# Tuning a nanobody against a Paracoccaceae acetyltransferase

The starting design was a nanobody modelled against an acetyltransferase from Paracoccaceae, with its CDR3 loop lying along a target strand and its framework and other loops covering a neighbouring helix.

Target sequence: MDADGVRRIVAHGGLLPRKRRRAHVGEVVLIVHDDHVGRGYGASVLRALLDLADNWLGLRRLELEVNADNLFAIRLYERHGFVVEGTKRGDVLRAGELIDSHVMGRLRDTPQRKTVQPGETG

Starting nanobody: QVQLVESGGGLVQAGGSLRLSCAASGFSFDNAIMAWYRQAPGKEREWVAAIDLSDGETRYADSVKGRFTISRDNAKNTVYLQMNSLKPEDTAVYYCNVFIFLPGGFINLYWGQGTQVTVSA

In silico complex, binder last:
């Protein structure tokens, strides 16, 4: 258990901005180690990635994948504006059984009443 | 191999000052964004300040502008948060994080473990 530098390893996450015509999109990857029980480490990683995407990179859409039976993670993503957009059947093999995955997406700028970019409505 | 070690927290009276440090290792210091976040009891973690290590650009949350300054010492791979004119509502655990920009465009996130700041009325 010890030892060691283990306490320096916290939940990890990542962000992959897309390119070209999808340059407004980023893929979120959230990795939570088993020894980070509790206290909202996953939520803290997610919020930091959202801050990077929204405030430094200006991304307008984020997307991610999550096992369909991971109800805790799905609820976390939904609280932060992600919506299930599709389900990949049998996407993951676990202990000899196939597990579905959800594809979830989040749009940063849901159009407000005062949308100012007329050409961007199309 | 990426490591972030925060220090400098403590108890201070309102109006006082503290300087937090985040010593970093295991990545190239010139292509990253480092930030401070804070979390008060019962509240969600919130962003405080950030610095883009590639060009030195800094940004601050509105609640700390004019009172807090983020800075760096590239020779020591360390980022600082100078906190002046502290208020009781600044009481929180302060966390350092880093966004590391990798070849291929992927951006990794690492957190430190946090340092407690308590501001007494």
């Amino acid at each position: 258990m010890d030892a060691d530098g283990v306490r320096r390893i916290v939940a990890h996450g990542g962000l992959l901005p897309r390119k070209r015509r999808r340059a407004h999109v980023g893929e979120v990857v959230l990795i939570v180690h088993d020894d980070h029980v509790g206290r909202g480490y996953g939520a803290s990683v997610l919020r930091a990635l959202l801050d990077l995407a929204d405030n430094w990179l200006g991304l307008r859409r984020l997307e991610l994948e999550v096992n369909a039976d991971n109800l805790f993670a799905i609820r976390l993503y939904e609280r932060h504006g992600f919506v299930v957009e599709g389900t990949k059947r049998g996407d993951v093999l676990r202990a000899g059984e196939l597990i579905d995955s959800h594809v979830m997406g989040r749009l940063r700028d849901t159009p407000q009443r005062k949308t100012v970019q007329p050409g961007e409505t199309g | 191999q990426v490591q972030l070690v925060e220090s400098g927290g403590g108890l201070v009276q309102a109006g006082g000052s503290l300087r937090l440090s985040c010593a970093a290792s295991g990545f190239s210091f010139d292509n990253a964004i480092m930030a401070w976040y804070r979390q008060a009891p019962g509240k969600e973690r919130e962003w405080v300040a950030a610095i883009d290590l590639s060009d030195g650009e800094t940004r601050y949350a509105d609640s700390v502008k004019g009172r807090f300054t983020i800075s760096r010492d590239n020779a020591k791979n360390t980022v600082y948060l100078q906190m002046n004119s502290l208020k009781p509502e600044d009481t929180a655990v302060y966390y350092c994080n880093v966004f590391i920009f990798l070849p291929g465009g992927f951006i990794n996130l690492y957190w430190g473990q946090g340092t407690q700041v308590t501001v007494s009325a």

Residues are numbered sequentially along each chain, without an antibody numbering scheme. All structures and outcomes here are computed predictions, unverified by experiment.

In CDR3, Ile107 and Leu109 made backbone hydrogen bonds with target Leu15 and Gly13, while Phe106 rested on the same strand. Binder Phe99 and Leu109 shared a hydrophobic patch around target Ala48 and Leu49. Further along the helix, binder Ile33, Ala50, Asp52 and Arg59 surrounded target Trp56.

Each variant was compared with the reference, meaning the best design up to that point.

## Alanine in place of Leu109

My read on alanine in place of Leu109: probably a large loss in affinity. The leucine had reached target Val45, Ala48 and Leu49, and without it the nanobody could not be placed reliably. A methyl group was presumably too small to fill that hydrophobic space.

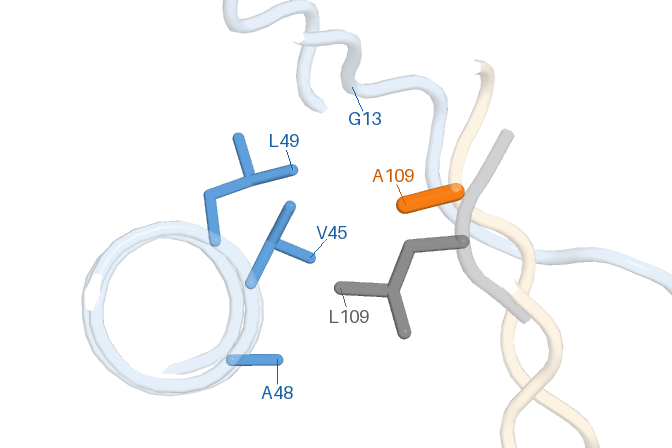
Alanine in place of Leu109 near target Gly13, Val45, Ala48 and Leu49, with the old side chain gray, the new one orange and target residues blue. Throughout, dashed lines are the polar contacts of just the one model drawn; the text counts only contacts that most of the models share.

## Serine, aspartate, leucine and lysine at 33, 97, 106 and 108

With serine in place of Ile33, aspartate in place of Asn97, leucine in place of Phe106 and lysine in place of Asn108, predicted binding worsened sharply. Ile33 had leaned on target Trp56 and Phe106 on the strand, while both asparagines only grazed the target. No dependable pose emerged, and no single substitution could be blamed.

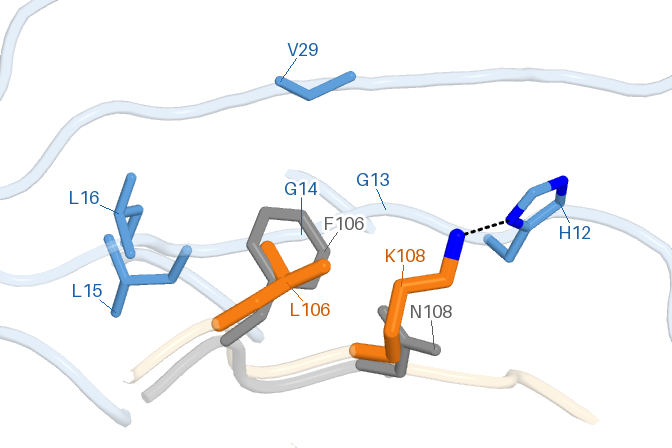
Leucine in place of Phe106 and lysine in place of Asn108, with target His12 through Leu16 and Val29.

## Valine, tyrosine, leucine and glycine at 33, 59, 105 and 109

Given valine in place of Ile33, tyrosine in place of Arg59, leucine in place of Gly105 and glycine in place of Leu109, the target was predicted to find the nanobody a far looser partner. The pose was too uncertain to read. Losing Leu109 may have been enough, judging by the alanine variant, though two residues flanking target Trp56 also changed.

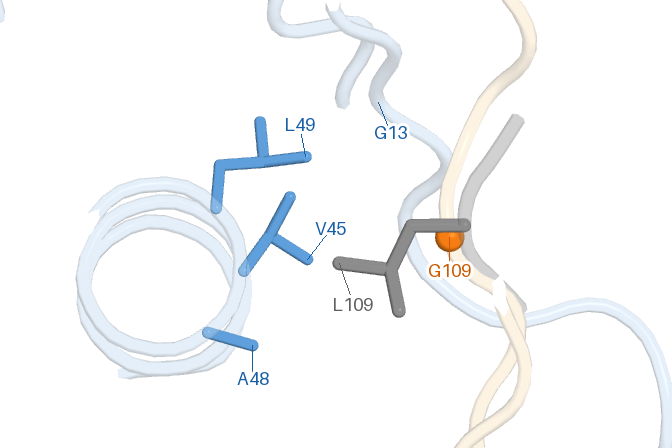
Glycine in place of Leu109, laid onto the earlier design's pose, with target Gly13, Val45, Ala48 and Leu49.

## Threonine in place of Ser28

I read threonine in place of Ser28 as a probable gain in affinity, and this variant became the reference. Neither residue made lasting contact with the target from this CDR1 position. Elsewhere, binder Phe101 gained a contact with target Leu57, so the effect may have been indirect.

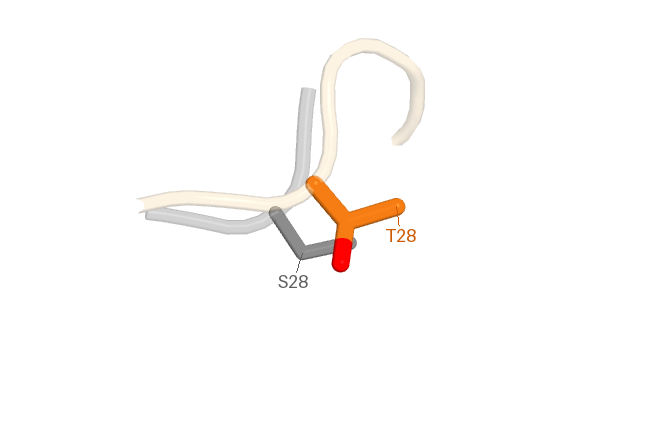
Threonine in place of Ser28, with no target residue near enough to draw.

## Tryptophan in place of Phe106

With tryptophan in place of Phe106, predicted binding held. In the new reference, the phenylalanine rested only on target Leu16, whereas the larger indole also reached Gly14, Leu15 and Val29. The wider footprint brought no clear benefit, and the substitution was not kept.

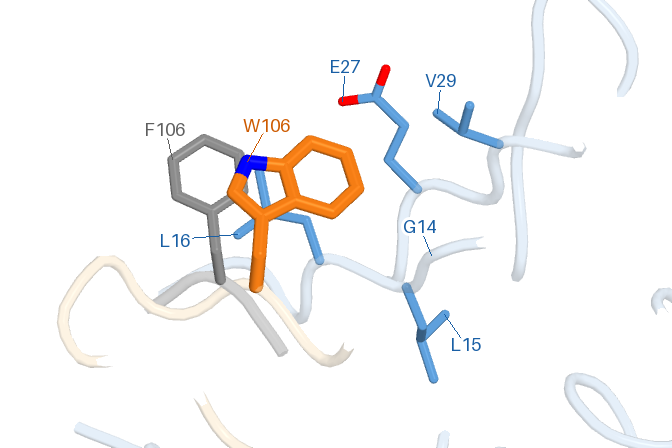
Tryptophan in place of Phe106, with target Gly14, Leu15, Leu16, Glu27 and Val29.

## Lysine, arginine, leucine and arginine at 101, 104, 107 and 110

Lysine in place of Phe101, arginine in place of Gly104, leucine in place of Ile107 and arginine in place of Tyr110 made for a much looser predicted partner. Position 107 lost its backbone hydrogen bond to target Leu15 and its packing against Pro17 and Leu52. Position 101 let go of target Leu57, and binder Leu109 lost target Leu49. Three new positive charges may have suited this largely nonpolar surface poorly, but their effects were not isolated.

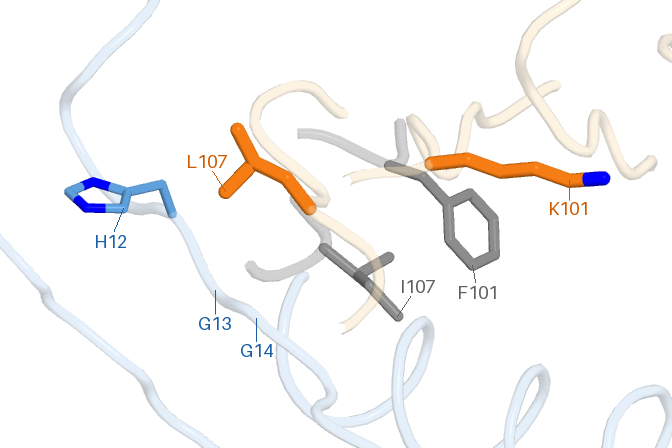
Leucine in place of Ile107 and lysine in place of Phe101, with the old binder laid onto the new pose beside target His12, Gly13 and Gly14.

## Proline in place of Ala50

My read on proline in place of Ala50: probably no real difference in affinity. Both small, nonpolar residues sat against target Trp56. Binder Phe99 lost its contact with target Leu49, and Phe101 its contact with target Leu57, at no evident cost. Alanine stayed.

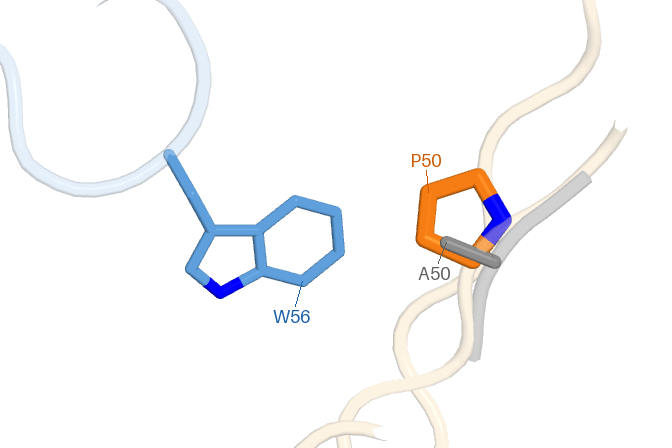
Proline in place of Ala50, with target Trp56.

## Tyrosine in place of Gly105

For tyrosine in place of Gly105, computed binding was far worse. The glycine had skimmed target Leu15, Leu16 and Pro17, but the tyrosine lay against target Lys19 and the nanobody shifted. The loop apparently could not accommodate it in the original arrangement.

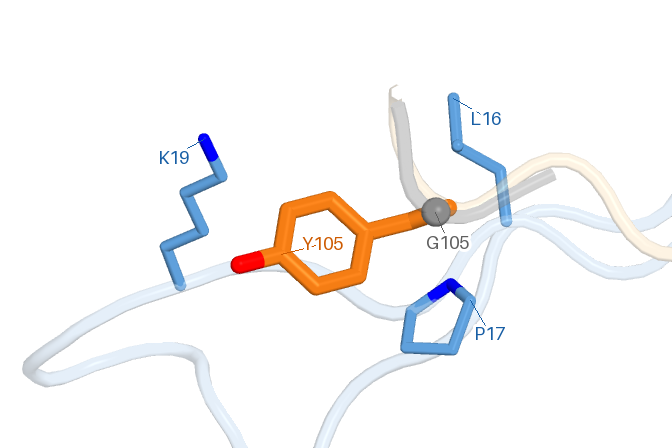
Tyrosine in place of Gly105, with target Leu16, Pro17 and Lys19.

## Proline in place of Phe106

With proline in place of Phe106, the target was expected to find an essentially unchanged partner. Packing against target Leu16 dwindled to a light brush with Leu15 and Leu16, suggesting that an aromatic ring was dispensable here. The reference stood.

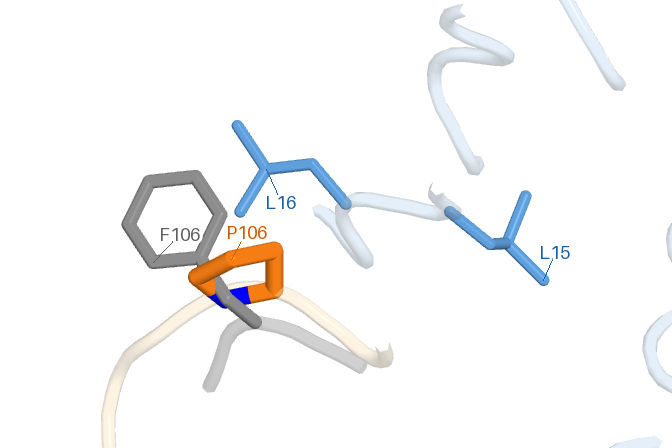
Proline in place of Phe106, with target Leu15 and Leu16.

## Serine in place of Phe99

I read serine in place of Phe99 as a probable loss in affinity. The ring had covered target Ala48, Leu49 and Leu52, of which serine kept only Leu52. Binder Leu109 also lost target Val45. A small polar side chain likely left this hydrophobic stretch of helix underfilled.

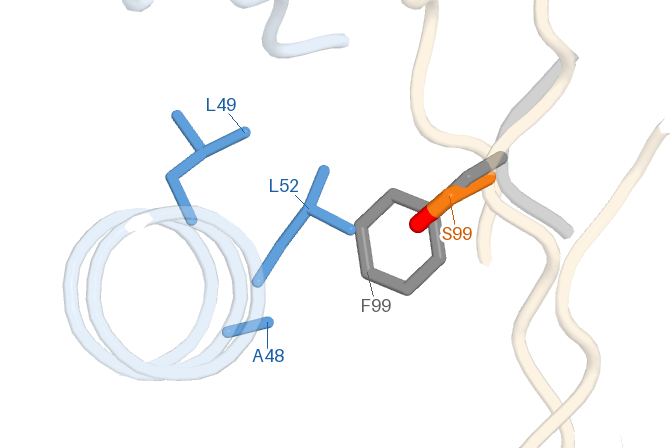
Serine in place of Phe99, with target Ala48, Leu49 and Leu52.

## Alanine in place of Gly105

With alanine in place of Gly105, predicted binding worsened greatly. Alanine grazed the same target residues as glycine, and although binder Phe101 lost target Leu57, that loss had been tolerated before. The contacts therefore explained little. Since tyrosine also fared badly, the loop may need a backbone shape that glycine adopts most easily.

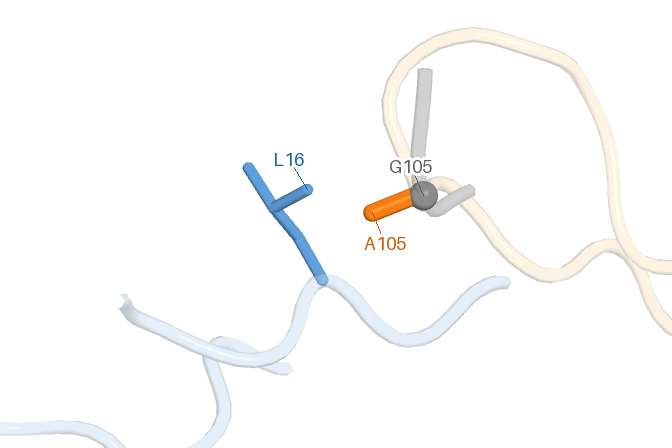
Alanine in place of Gly105, with target Leu16.

## Isoleucine, valine, methionine and glycine at 29, 32, 52 and 106

Isoleucine in place of Phe29, valine in place of Ala32, methionine in place of Asp52 and glycine in place of Phe106 left the target with a far looser predicted partner. Methionine still met target Trp56, but Gly106 only skimmed the strand and binder Phe99 lost target Leu49. Positions 29 and 32 stayed off the interface. Altered CDR1 packing or a floppier CDR3 could each have contributed.

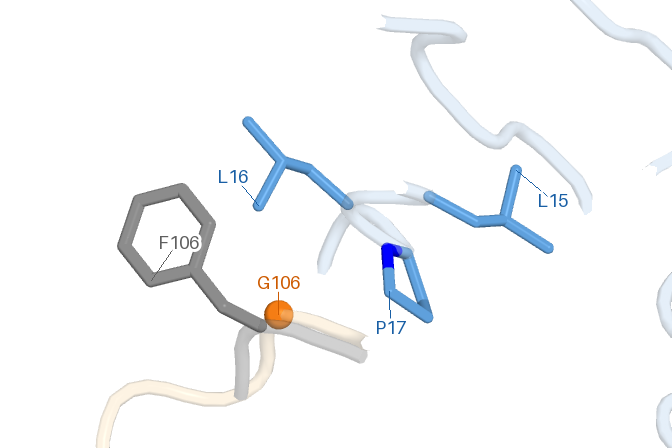
Glycine in place of Phe106, with target Leu15, Leu16 and Pro17.

## Valine in place of Asn108

My read on valine in place of Asn108: probably a gain in affinity, making this the new reference. Both residues only brushed target Gly13 and Gly14, and binder Phe99 and Phe101 lost target Leu49 and Leu57 respectively, so contacts did not explain the gain. Valine favors an extended backbone and may have steadied the segment pairing with the target strand.

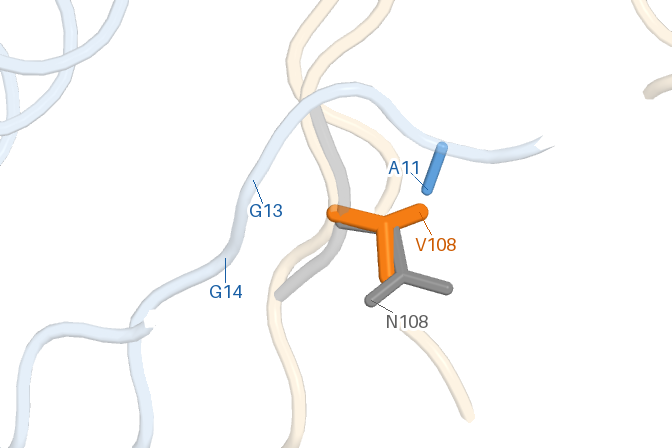
Valine in place of Asn108, with target Ala11, Gly13 and Gly14.

## Glutamate, asparagine and phenylalanines at 99, 105, 109 and 110

With glutamate in place of Phe99, asparagine in place of Gly105 and phenylalanine in place of both Leu109 and Tyr110, modelled binding fell steeply. No trustworthy pose was found. Three of these positions had already proved sensitive individually, and a charge facing target Ala48 and Leu52 would plausibly be costly, though the blame could not be divided.

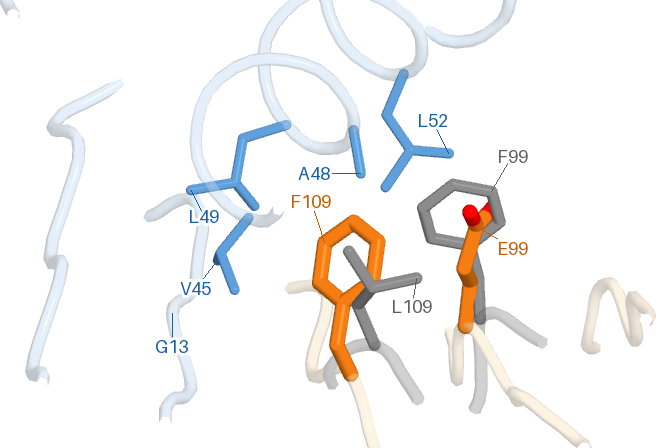
Phenylalanine in place of Leu109 and glutamate in place of Phe99, with target Gly13, Val45, Ala48, Leu49 and Leu52.

## Serine, asparagine, serine and tryptophan at 30, 52, 104 and 106

Given serine in place of Asp30, asparagine in place of Asp52, serine in place of Gly104 and tryptophan in place of Phe106, the target was predicted to find a tighter partner. All four entered the reference.

Position 106 spread from target Leu16 onto Gly14, Leu15, Glu27 and Val29 as well. Position 30 remained off the interface, 52 stayed on target Trp56 and 104 still grazed target Leu16. Tryptophan alone had been neutral in an earlier reference, so its extra contacts could not simply be credited with the gain.

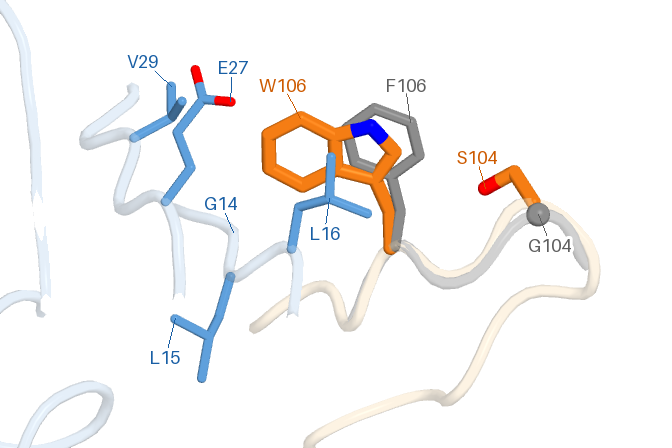
Tryptophan in place of Phe106 and serine in place of Gly104, with target Gly14, Leu15, Leu16, Glu27 and Val29.

## Lysine in place of Arg59

I read lysine in place of Arg59 as probably making no real difference to affinity. Also long and positively charged, lysine preserved both the hydrogen bond to the backbone of target Asn55 and the contact with Trp56. Arginine stayed.

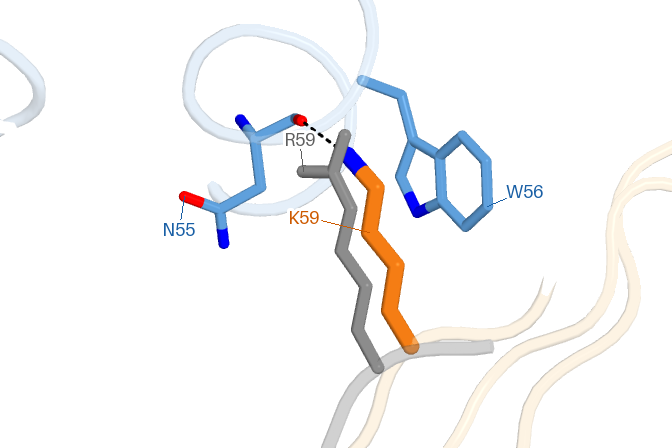
Lysine in place of Arg59, with target Asn55 and Trp56.

## Aspartate in place of Asn52

With aspartate in place of Asn52, restoring the original residue, predicted binding held. These similarly shaped side chains both lay against target Trp56, suggesting that removing this charge had contributed little to the earlier gain. Asparagine was retained.

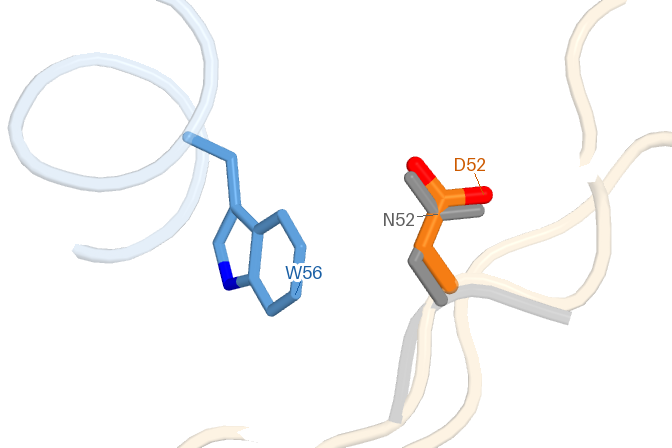
Aspartate in place of Asn52, with target Trp56.

## What this target wants from a binder

The best design carried Thr28, Ser30, Asn52, Ser104, Trp106 and Val108. It had a confidently modelled interface and was predicted to bind far better than the start.

Final nanobody: QVQLVESGGGLVQAGGSLRLSCAASGFTFSNAIMAWYRQAPGKEREWVAAINLSDGETRYADSVKGRFTISRDNAKNTVYLQMNSLKPEDTAVYYCNVFIFLPSGWIVLYWGQGTQVTVSA

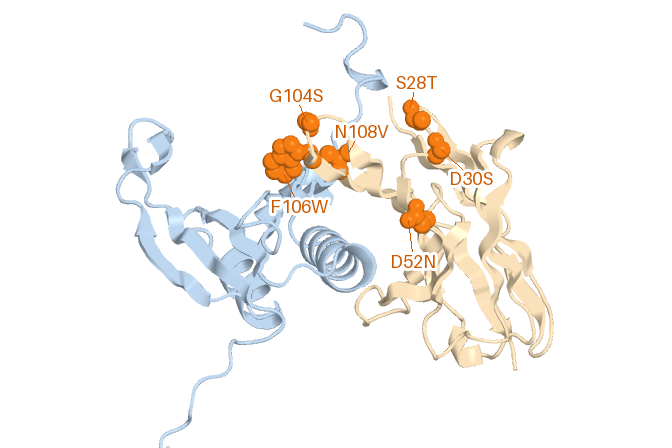
The final complex, with the target pale blue, the binder pale orange and side chains that differ from the start as orange spheres.

The predictions favor a CDR3 that pairs with the target strand while covering the hydrophobic face of the helix. That means leucine at binder position 109 and a large nonpolar residue such as phenylalanine at 99, supported by glycine at 105 and valine at 108. Binder Ile107 also bridged strand and helix, though it was never changed alone. Threonine is favored at 28, away from the interface.

Around that core, binder Tyr37, Arg45 and Trp111 hydrogen-bonded to target Asp51, Ser44 and His12 in the final model, but went untested. There was some freedom around target Trp56, where the binder accepted alanine or proline at 50, aspartate or asparagine at 52, and arginine or lysine at 59. Position 106 accepted phenylalanine, tryptophan or proline.

The predictions argue against shrinking Leu109, making position 99 small and polar, or adding even a methyl group at 105. More tentatively, they also discourage loading CDR3 with charge where it faces nonpolar surface.